Side-chain swaps in a minibinder against a DUF952 protein

A phenylalanine on a helix marked the site, accompanied by a proline-rich loop and several acidic side chains. The target was a DUF952 domain-containing protein from Actinomycetes, and the binder was a 90-residue miniprotein. Every structure and outcome here was a computed prediction, and none was measured in a laboratory.

Target sequence: MTAADDTAPTGLLHLVPASDWTAEPDRPYAPASLETEGFVHCSPDVATTLAVATAFYSDAPRPLLVLHLDESRLRAPVVREAAVPVPPPGVGDDVLFPHVRGPLDRDAVVRVQQVVWSGSSAVDLVESAPAMMGVTVRGTDGRGV

Starting binder: GPLTPDDAREIYKAMGYVFKEGPRSEAGREGFEKALRIARRRRSPAKAEIIRRAYESVLENPPPPEQYRERWEAFNRELMAQEERERAAQ

Computed backbone of the complex, before any changes:
Amino acid sequence: MTAADDTAPTGLLHLVPASDWTAEPDRPYAPASLETEGFVHCSPDVATTLAVATAFYSDAPRPLLVLHLDESRLRAPVVREAAVPVPPPGVGDDVLFPHVRGPLDRDAVVRVQQVVWSGSSAVDLVESAPAMMGVTVRGTDGRGV
Amino acid sequence: GPLTPDDAREIYKAMGYVFKEGPRSEAGREGFEKALRIARRRRSPAKAEIIRRAYESVLENPPPPEQYRERWEAFNRELMAQEERERAAQ
Repeated sequence: MTAADDTAPTGLLHLVPASDWTAEPDRPYAPASLETEGFVHCSPDVATTLAVATAFYSDAPRPLLVLHLDESRLRAPVVREAAVPVPPPGVGDDVLFPHVRGPLDRDAVVRVQQVVWSGSSAVDLVESAPAMMGVTVRGTDGRGV
Repeated sequence: GPLTPDDAREIYKAMGYVFKEGPRSEAGREGFEKALRIARRRRSPAKAEIIRRAYESVLENPPPPEQYRERWEAFNRELMAQEERERAAQ
């Protein structure tokens, strides 16, 4: 009973082109899926994030960011659901995908990485230098100028 | 024009119903029509043809239940390879 609780990552990771993430930095981020599907697509771990990037983001504008979200800082609820009709390529049938039922609060982002590509395959993540400097003026403290 | 990541995801999901539920199912027919509509909206006859050929392939040779996912993933690889070729030609 207890060992099974550690098999799934509790992470909340979102893929977004840097150009989209930075387009309206003073507003919560609201991707198109929020209007068309009612939620923001997220992934539970790095391996799943890379599989999703390879499957659907190989031609998206680069750099492609991975936002690590702190669920406790999101105003919107997060519901974890199986993918329908089946998971993306390279993802197991038992993976539950976090779906955020509203815009992403920018102060919920606690780490930013970017995808490392080998051709069209997303093969790794590296730290994004601007976000790692902790210089976002839109963070929770608002006074960090 | 090019597919957005949302377009790519929507085509993948829509065609998933063709491969999983069957091309003659309501969900399969609706999925096929949705996928074609997206490719046509992006003005890509080559992607539309890949979608149409995938639909016809499943009609002619339905996958056994244990293999539909492999054929669905092969379709997605072909579609994204065509997207890459079209971007490289832009």

Each candidate was built on the best design so far, called the reference, and compared with it. All swaps were in the binder, and target residues are identified as such throughout.

1. The first candidate combined R9Y, Y12F, E84R and R87K. On helix 1, Arg9 and Tyr12 rested against target Phe56, and Tyr12 also hydrogen-bonded to the proline-rich loop. On helix 4, Glu84 and Arg87 lay by target Asp59. Placed in the starting design, these swaps shifted predicted binding unfavorably. No reliable bound structure emerged, so contacts could not explain the loss.

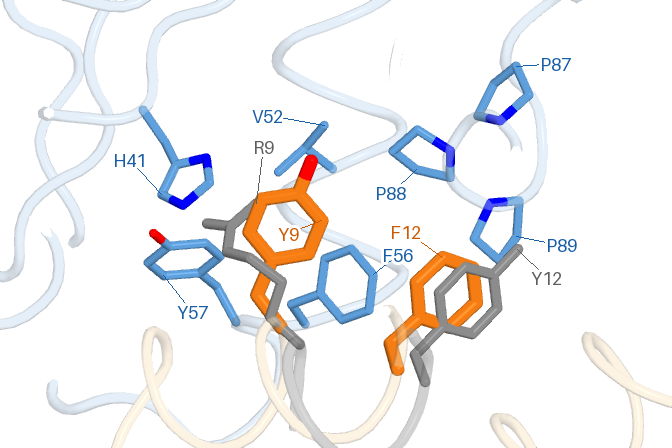
Y12F and R9Y near target His41, Phe56 and Pro87 to Pro89, with old side chains gray, new ones orange and target residues blue. Dashes in these pictures mark polar contacts in a single prediction; some don't hold up in repeat predictions, and the text doesn't count them.

2. Next came P5Q, K20M, R69I and E73F. Pro5 had touched target Tyr57, and Glu73 target Pro89. Lys20 and Arg69 had hydrogen-bonded to the loop backbone, with Arg69 also pairing with target Asp93. This binder was predicted to bind more weakly than the reference. Its placement was uncertain, though methionine and isoleucine side chains could not have supplied those hydrogen bonds.

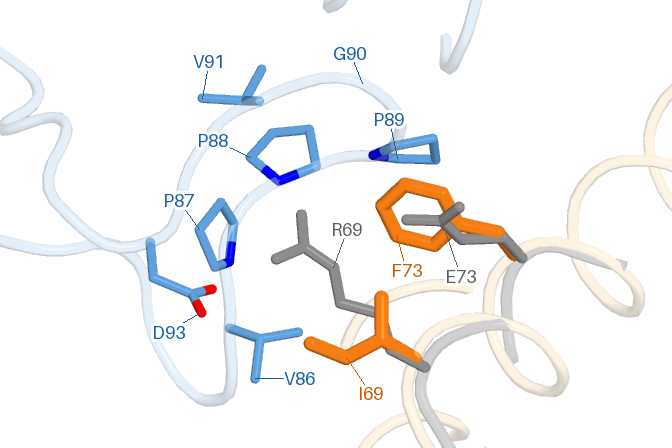
R69I and E73F laid onto the earlier design's pose, beside target Val86 to Val91 and Asp93.

3. R9M replaced the arginine lying against target His41 and Phe56, while M80L changed a helix 4 methionine that grazed target Ala55, Ser58 and Asp59. Modelled binding deteriorated versus the reference. Without a dependable complex, neither swap could be singled out.

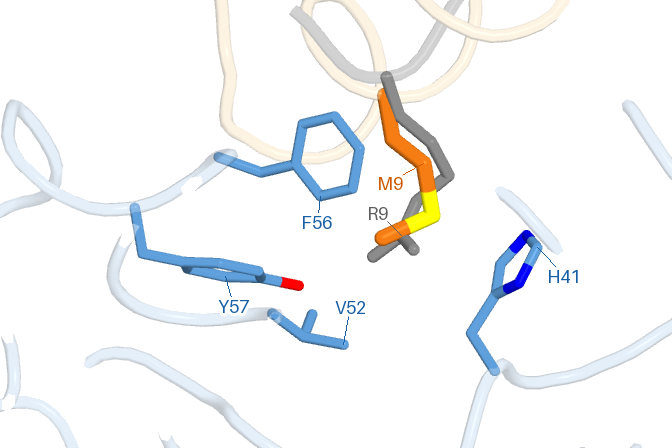
R9M beside target His41, Val52, Phe56 and Tyr57.

4. E10L and Y17F both fell on helix 1, where Glu10 sat near the like-charged target Glu37 and Tyr17 leaned on target Pro85. The pair greatly improved predicted binding, and this candidate became the reference. Leu10 now packed against target Glu37, and Phe17 covered target Val84 as well as Pro85. Relief of charge repulsion and broader nonpolar contact were both plausible causes, though their shares could not be separated.

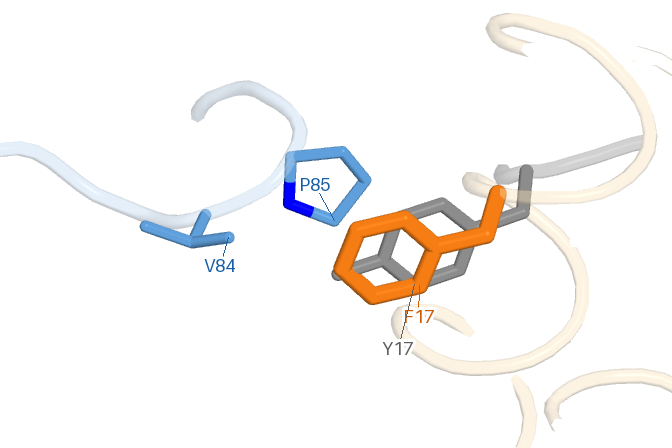
Y17F beside target Val84 and Pro85.

5. Y12F was paired with K20R. Tyr12 had nestled against target Phe56, Pro88 and Pro89 and hydrogen-bonded to the backbone of target Pro87, while Lys20 had bonded to that of target Pro85. In the computational screen, the swaps were predicted to weaken binding sharply, and no trustworthy arrangement was found. A ring with no hydrogen-bond donor may have suited position 12 poorly, but Arg20 could also have been responsible.

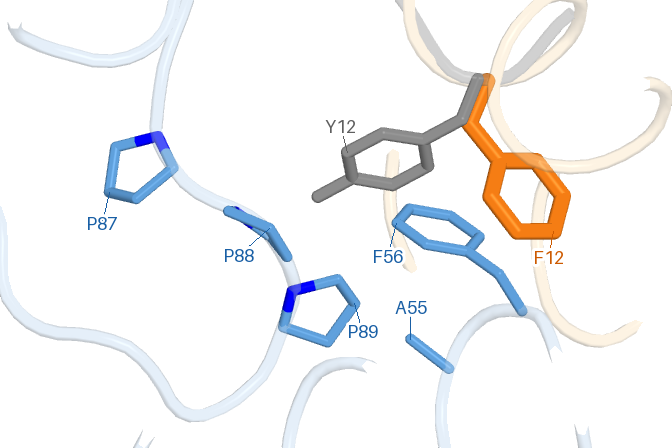
Y12F laid onto the earlier design's pose, near target Phe56 and Pro87 to Pro89.

6. This candidate carried Y12W, F17W, E83N and E84A. Tyr12 had bridged target Phe56 and the loop, Phe17 had covered target Val84 and Pro85, and both glutamates had skirted target Asp59. Together the swaps shifted computed binding favorably, and all were kept. The tryptophans retained those packing partners, although the hydrogen bond from position 12 disappeared, as did that from Lys20. Asn83 hydrogen-bonded to target Asp59, Asn76 bonded to the backbone of target Ala55, and Met80 settled against target Phe56. Larger rings, less negative charge near the aspartate, or both probably helped.

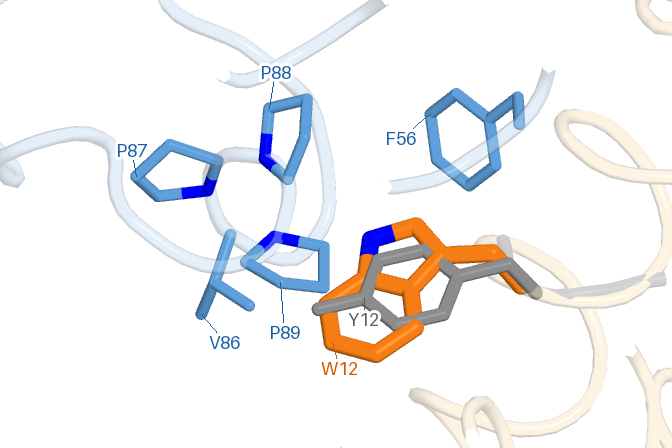
Y12W among target Phe56 and Val86 to Pro89.

7. M80Y was evaluated alone, replacing the methionine on target Phe56. The binder was expected to bind far more weakly than the reference. Tyr80 only brushed target Ala55 and Phe56. Despite some new contacts elsewhere, Ala8 left target Phe56, and Asp6 and Asn76 lost their bonds to the target backbone. The rigid ring apparently could not fit where flexible methionine had.

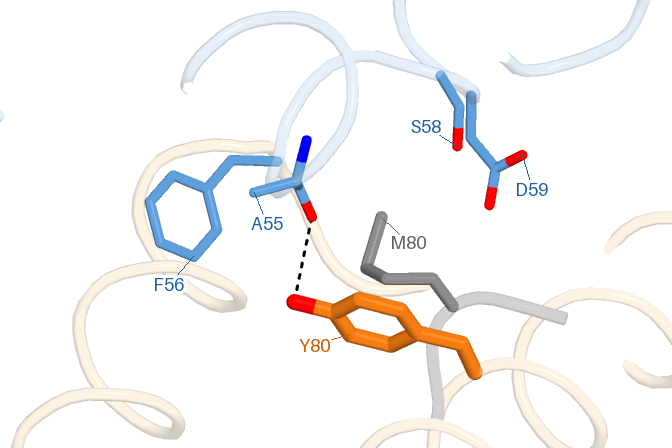
M80Y near target Ala55, Phe56, Ser58 and Asp59.

8. Y68M changed a helix 4 tyrosine that scarcely reached target Val86. Predicted binding improved over the reference, and the swap was carried forward. Met68 made no lasting target contact itself. However, Trp12 gained packing against target Val86 and a hydrogen bond to the backbone of target Pro87, while Arg69 lost its packing on that valine. The benefit seemed indirect, perhaps through a better seating of the loop against Trp12.

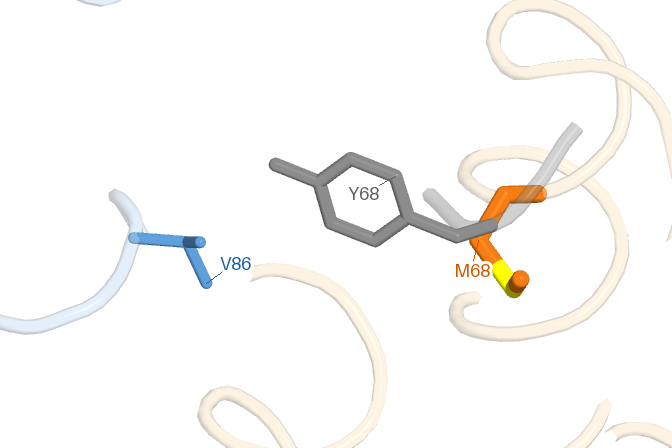
Y68M beside target Val86.

9. L10T, G16D, M80Y and N83H came together. Leu10 had touched target Glu37, Gly16 had lain at the edge of the loop, Met80 had rested on target Phe56, and Asn83 had bonded to target Asp59. The set greatly worsened modelled binding and gave no credible complex. M80Y, already costly alone, was the leading suspect, though the others were not cleared.

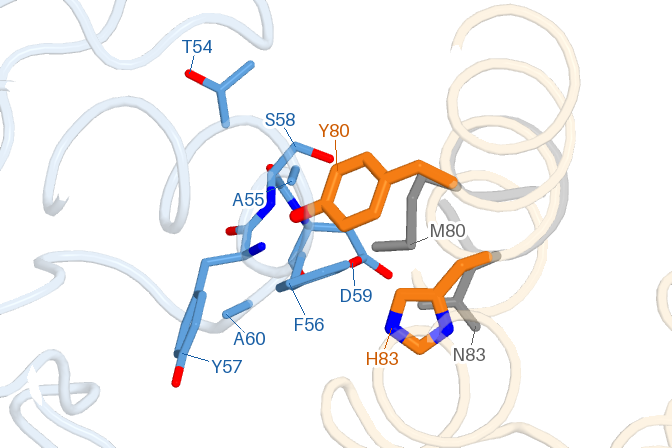
M80Y and N83H laid onto the earlier design's pose, beside target Thr54 to Ala60.

10. W17V and R69K altered the ring over target Val84 and Pro85 and the arginine salt-bridged to target Asp93. The screen predicted much weaker binding. Val17 reached only target Pro85, and Lys69 bonded to the backbone of target Val91 in place of the salt bridge. Reduced nonpolar coverage or the missing charge pair could each have accounted for the drop.

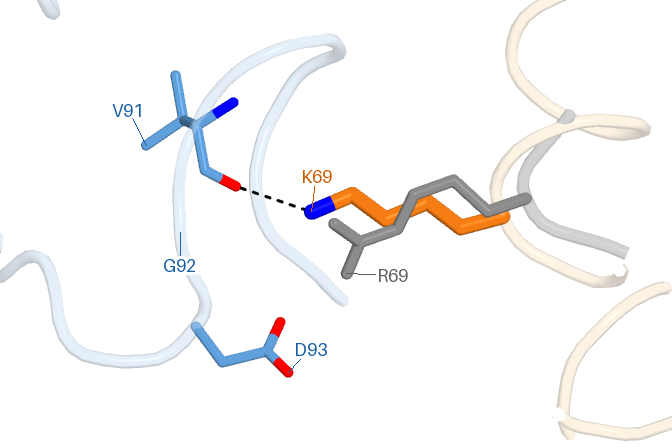
R69K near target Val91, Gly92 and Asp93.

11. K13F and N83Y replaced a helix 1 lysine salt-bridged to target Glu37 and the asparagine bonded to target Asp59. In the reference, they caused a large unfavorable shift in predicted binding. Phe13 lay against target Val84, Tyr83 lay against target Asp59, and the binder moved, taking Ala8 off target Phe56 and loosening Trp12 from the loop. Aromatic packing seemed a poor substitute for polar bonds to these acids.

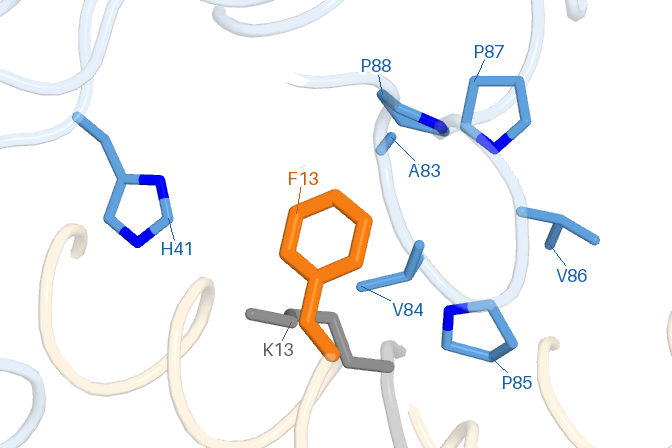
K13F near target His41 and Ala83 to Pro88.

12. A8F and W17I were evaluated on helix 1, where Ala8 met target Phe56 and Trp17 spanned target Val84 and Pro85. This binder was computed to bind far more weakly than the reference. Phe8 still met target Phe56, but Ile17 hardly reached target Pro85, and Trp12 lost part of its hold on the loop. Crowding at position 8 or too little surface at 17 may have been the cause.

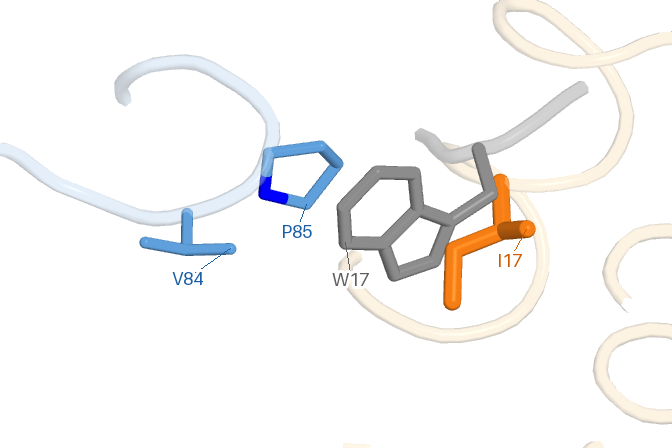
W17I beside target Val84 and Pro85.

13. E73I, N76E, A84E and R87K all lay on helix 4. Glu73 had touched target Pro89, and Asn76 had bonded to the backbone of target Ala55. Ala84 had grazed target Asp59, which Arg87 held through a salt bridge and a backbone hydrogen bond. Predicted binding deteriorated severely, leaving no reliable structure to inspect. New acids near a backbone carbonyl and an aspartate offered one possible explanation.

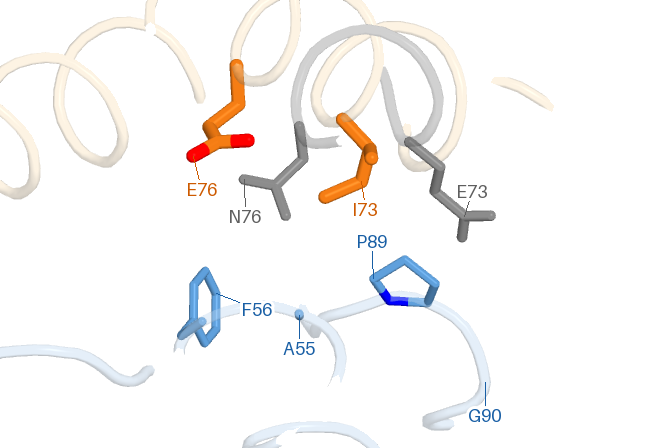
N76E and E73I near target Ala55, Phe56, Pro89 and Gly90.

14. R9M returned, this time with W72L. Arg9 had rested on target His41 and Phe56, whereas Trp72 on helix 4 had no consistent target partner. The pair improved computed binding and entered the reference. Met9 kept the arginine's partners and added target Tyr57. Leu72, Met68 and Arg69 gathered around target Val86, and Trp12 bonded to its backbone. Better nonpolar fit at either patch was a likely reason. The contrast with candidate 3 suggested that the accompanying swap or the surrounding sequence mattered.

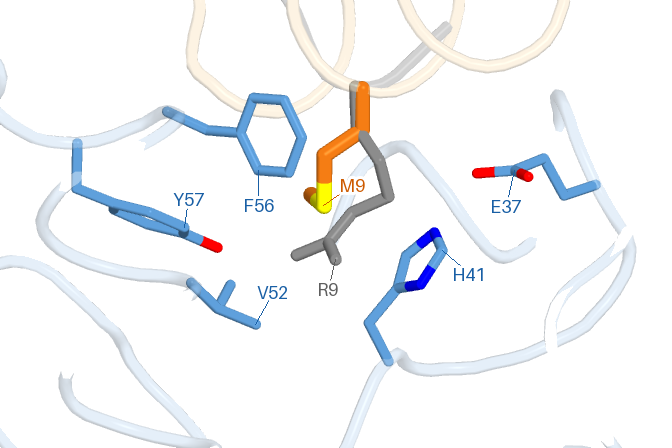
R9M among target Glu37, His41, Phe56 and Tyr57.

15. N76L replaced the asparagine bonded to the backbone of target Ala55. In the screen, it was predicted to leave binding about unchanged, and Asn76 stayed. Leu76 packed against target Phe56 and Pro89, while Asp6 lost its bond to the backbone of target Ser33. The added packing apparently offset the lost hydrogen bonding.

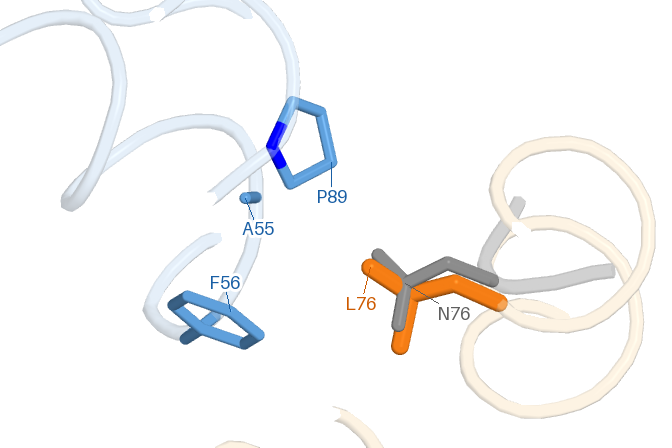
N76L near target Ala55, Phe56 and Pro89.

16. M9L, W17I, R69Y and N83R were combined. Met9 had touched target His41, Phe56 and Tyr57, Trp17 and Arg69 had held the loop, and Asn83 had bonded to target Asp59. Placed in the reference, the swaps moved modelled binding unfavorably. Leu9 missed target Tyr57, Ile17 missed target Val84, and Trp12 lost its hydrogen bond. Tyr69 still bonded to the loop backbone and Arg83 formed a salt bridge with target Asp59, but the losses seemingly weighed more.

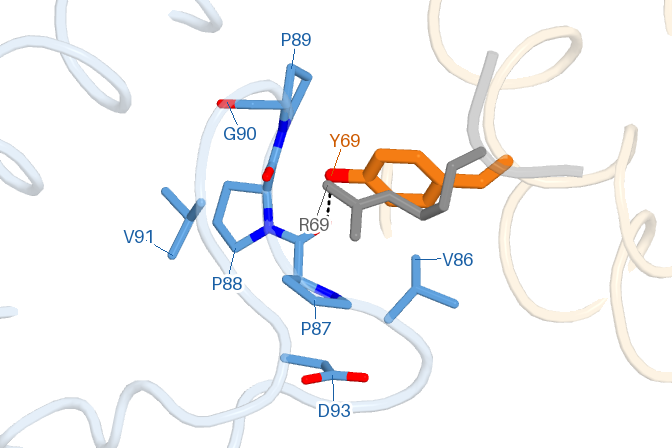
R69Y beside target Val86 to Val91 and Asp93.

17. W12Y, N76H, A84R and R87L were evaluated together. Trp12 had linked target Phe56 to the loop, Asn76 had bonded to target Ala55, and the Ala84 backbone and Arg87 had engaged target Asp59. This binder was predicted to bind about as strongly as the reference, which was retained. Tyr12 packed broadly and bonded to the backbone of target Pro87, while His76 kept the asparagine's bond and reached target Phe56 and Pro89. Arg84 made only glancing contact, Leu87 merely packed against target Asp59, and Ala8 and Met80 left target Phe56. Gains and losses probably cancelled.

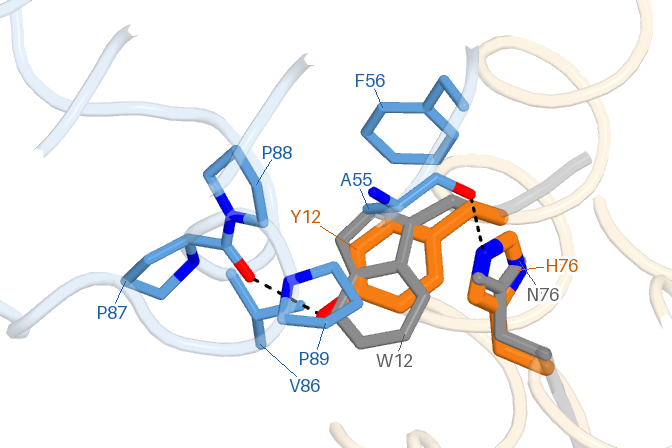
W12Y and N76H near target Ala55, Phe56 and Val86 to Pro89.

The best design was candidate 14, which had a confidently modelled interface and was predicted to bind far better than the start. Relative to that start, it carried R9M, E10L, Y12W, Y17W, Y68M, W72L, E83N and E84A.

Final binder: GPLTPDDAMLIWKAMGWVFKEGPRSEAGREGFEKALRIARRRRSPAKAEIIRRAYESVLENPPPPEQMRERLEAFNRELMAQNARERAAQ

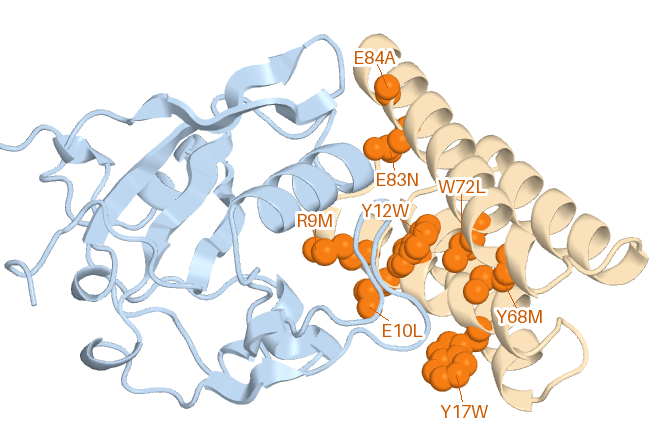
The whole final complex, with the target pale blue, the binder pale orange and side chains that differ from the start as orange spheres.

The predictions favored a binder whose helices 1 and 4 engaged both target Phe56 and the proline-rich loop, although most swaps were judged only in groups. Position 12 joined these patches and did best as an aromatic able to donate a hydrogen bond, either tryptophan or tyrosine. Around target Phe56, the preferred side chains were small at 8 and flexible and nonpolar at 9 and 80, while 76 accepted asparagine, leucine or histidine. Along the loop, the predictions favored a broad ring at 17, lysine at 20 and arginine at 69 for backbone hydrogen bonds, and methionine and leucine in place of rings at 68 and 72.

The target's acids were best met by neutral or positive partners: Leu10 and Lys13 at target Glu37, and Asn83, Ala84 and Arg87 at target Asp59, though Arg87 was replaceable in one combination. The clearest thing to avoid was tyrosine at 80. With less certainty, the predictions also disfavored acids facing the target's acids, phenylalanine at 8, 12 or 13, and valine or isoleucine at 17.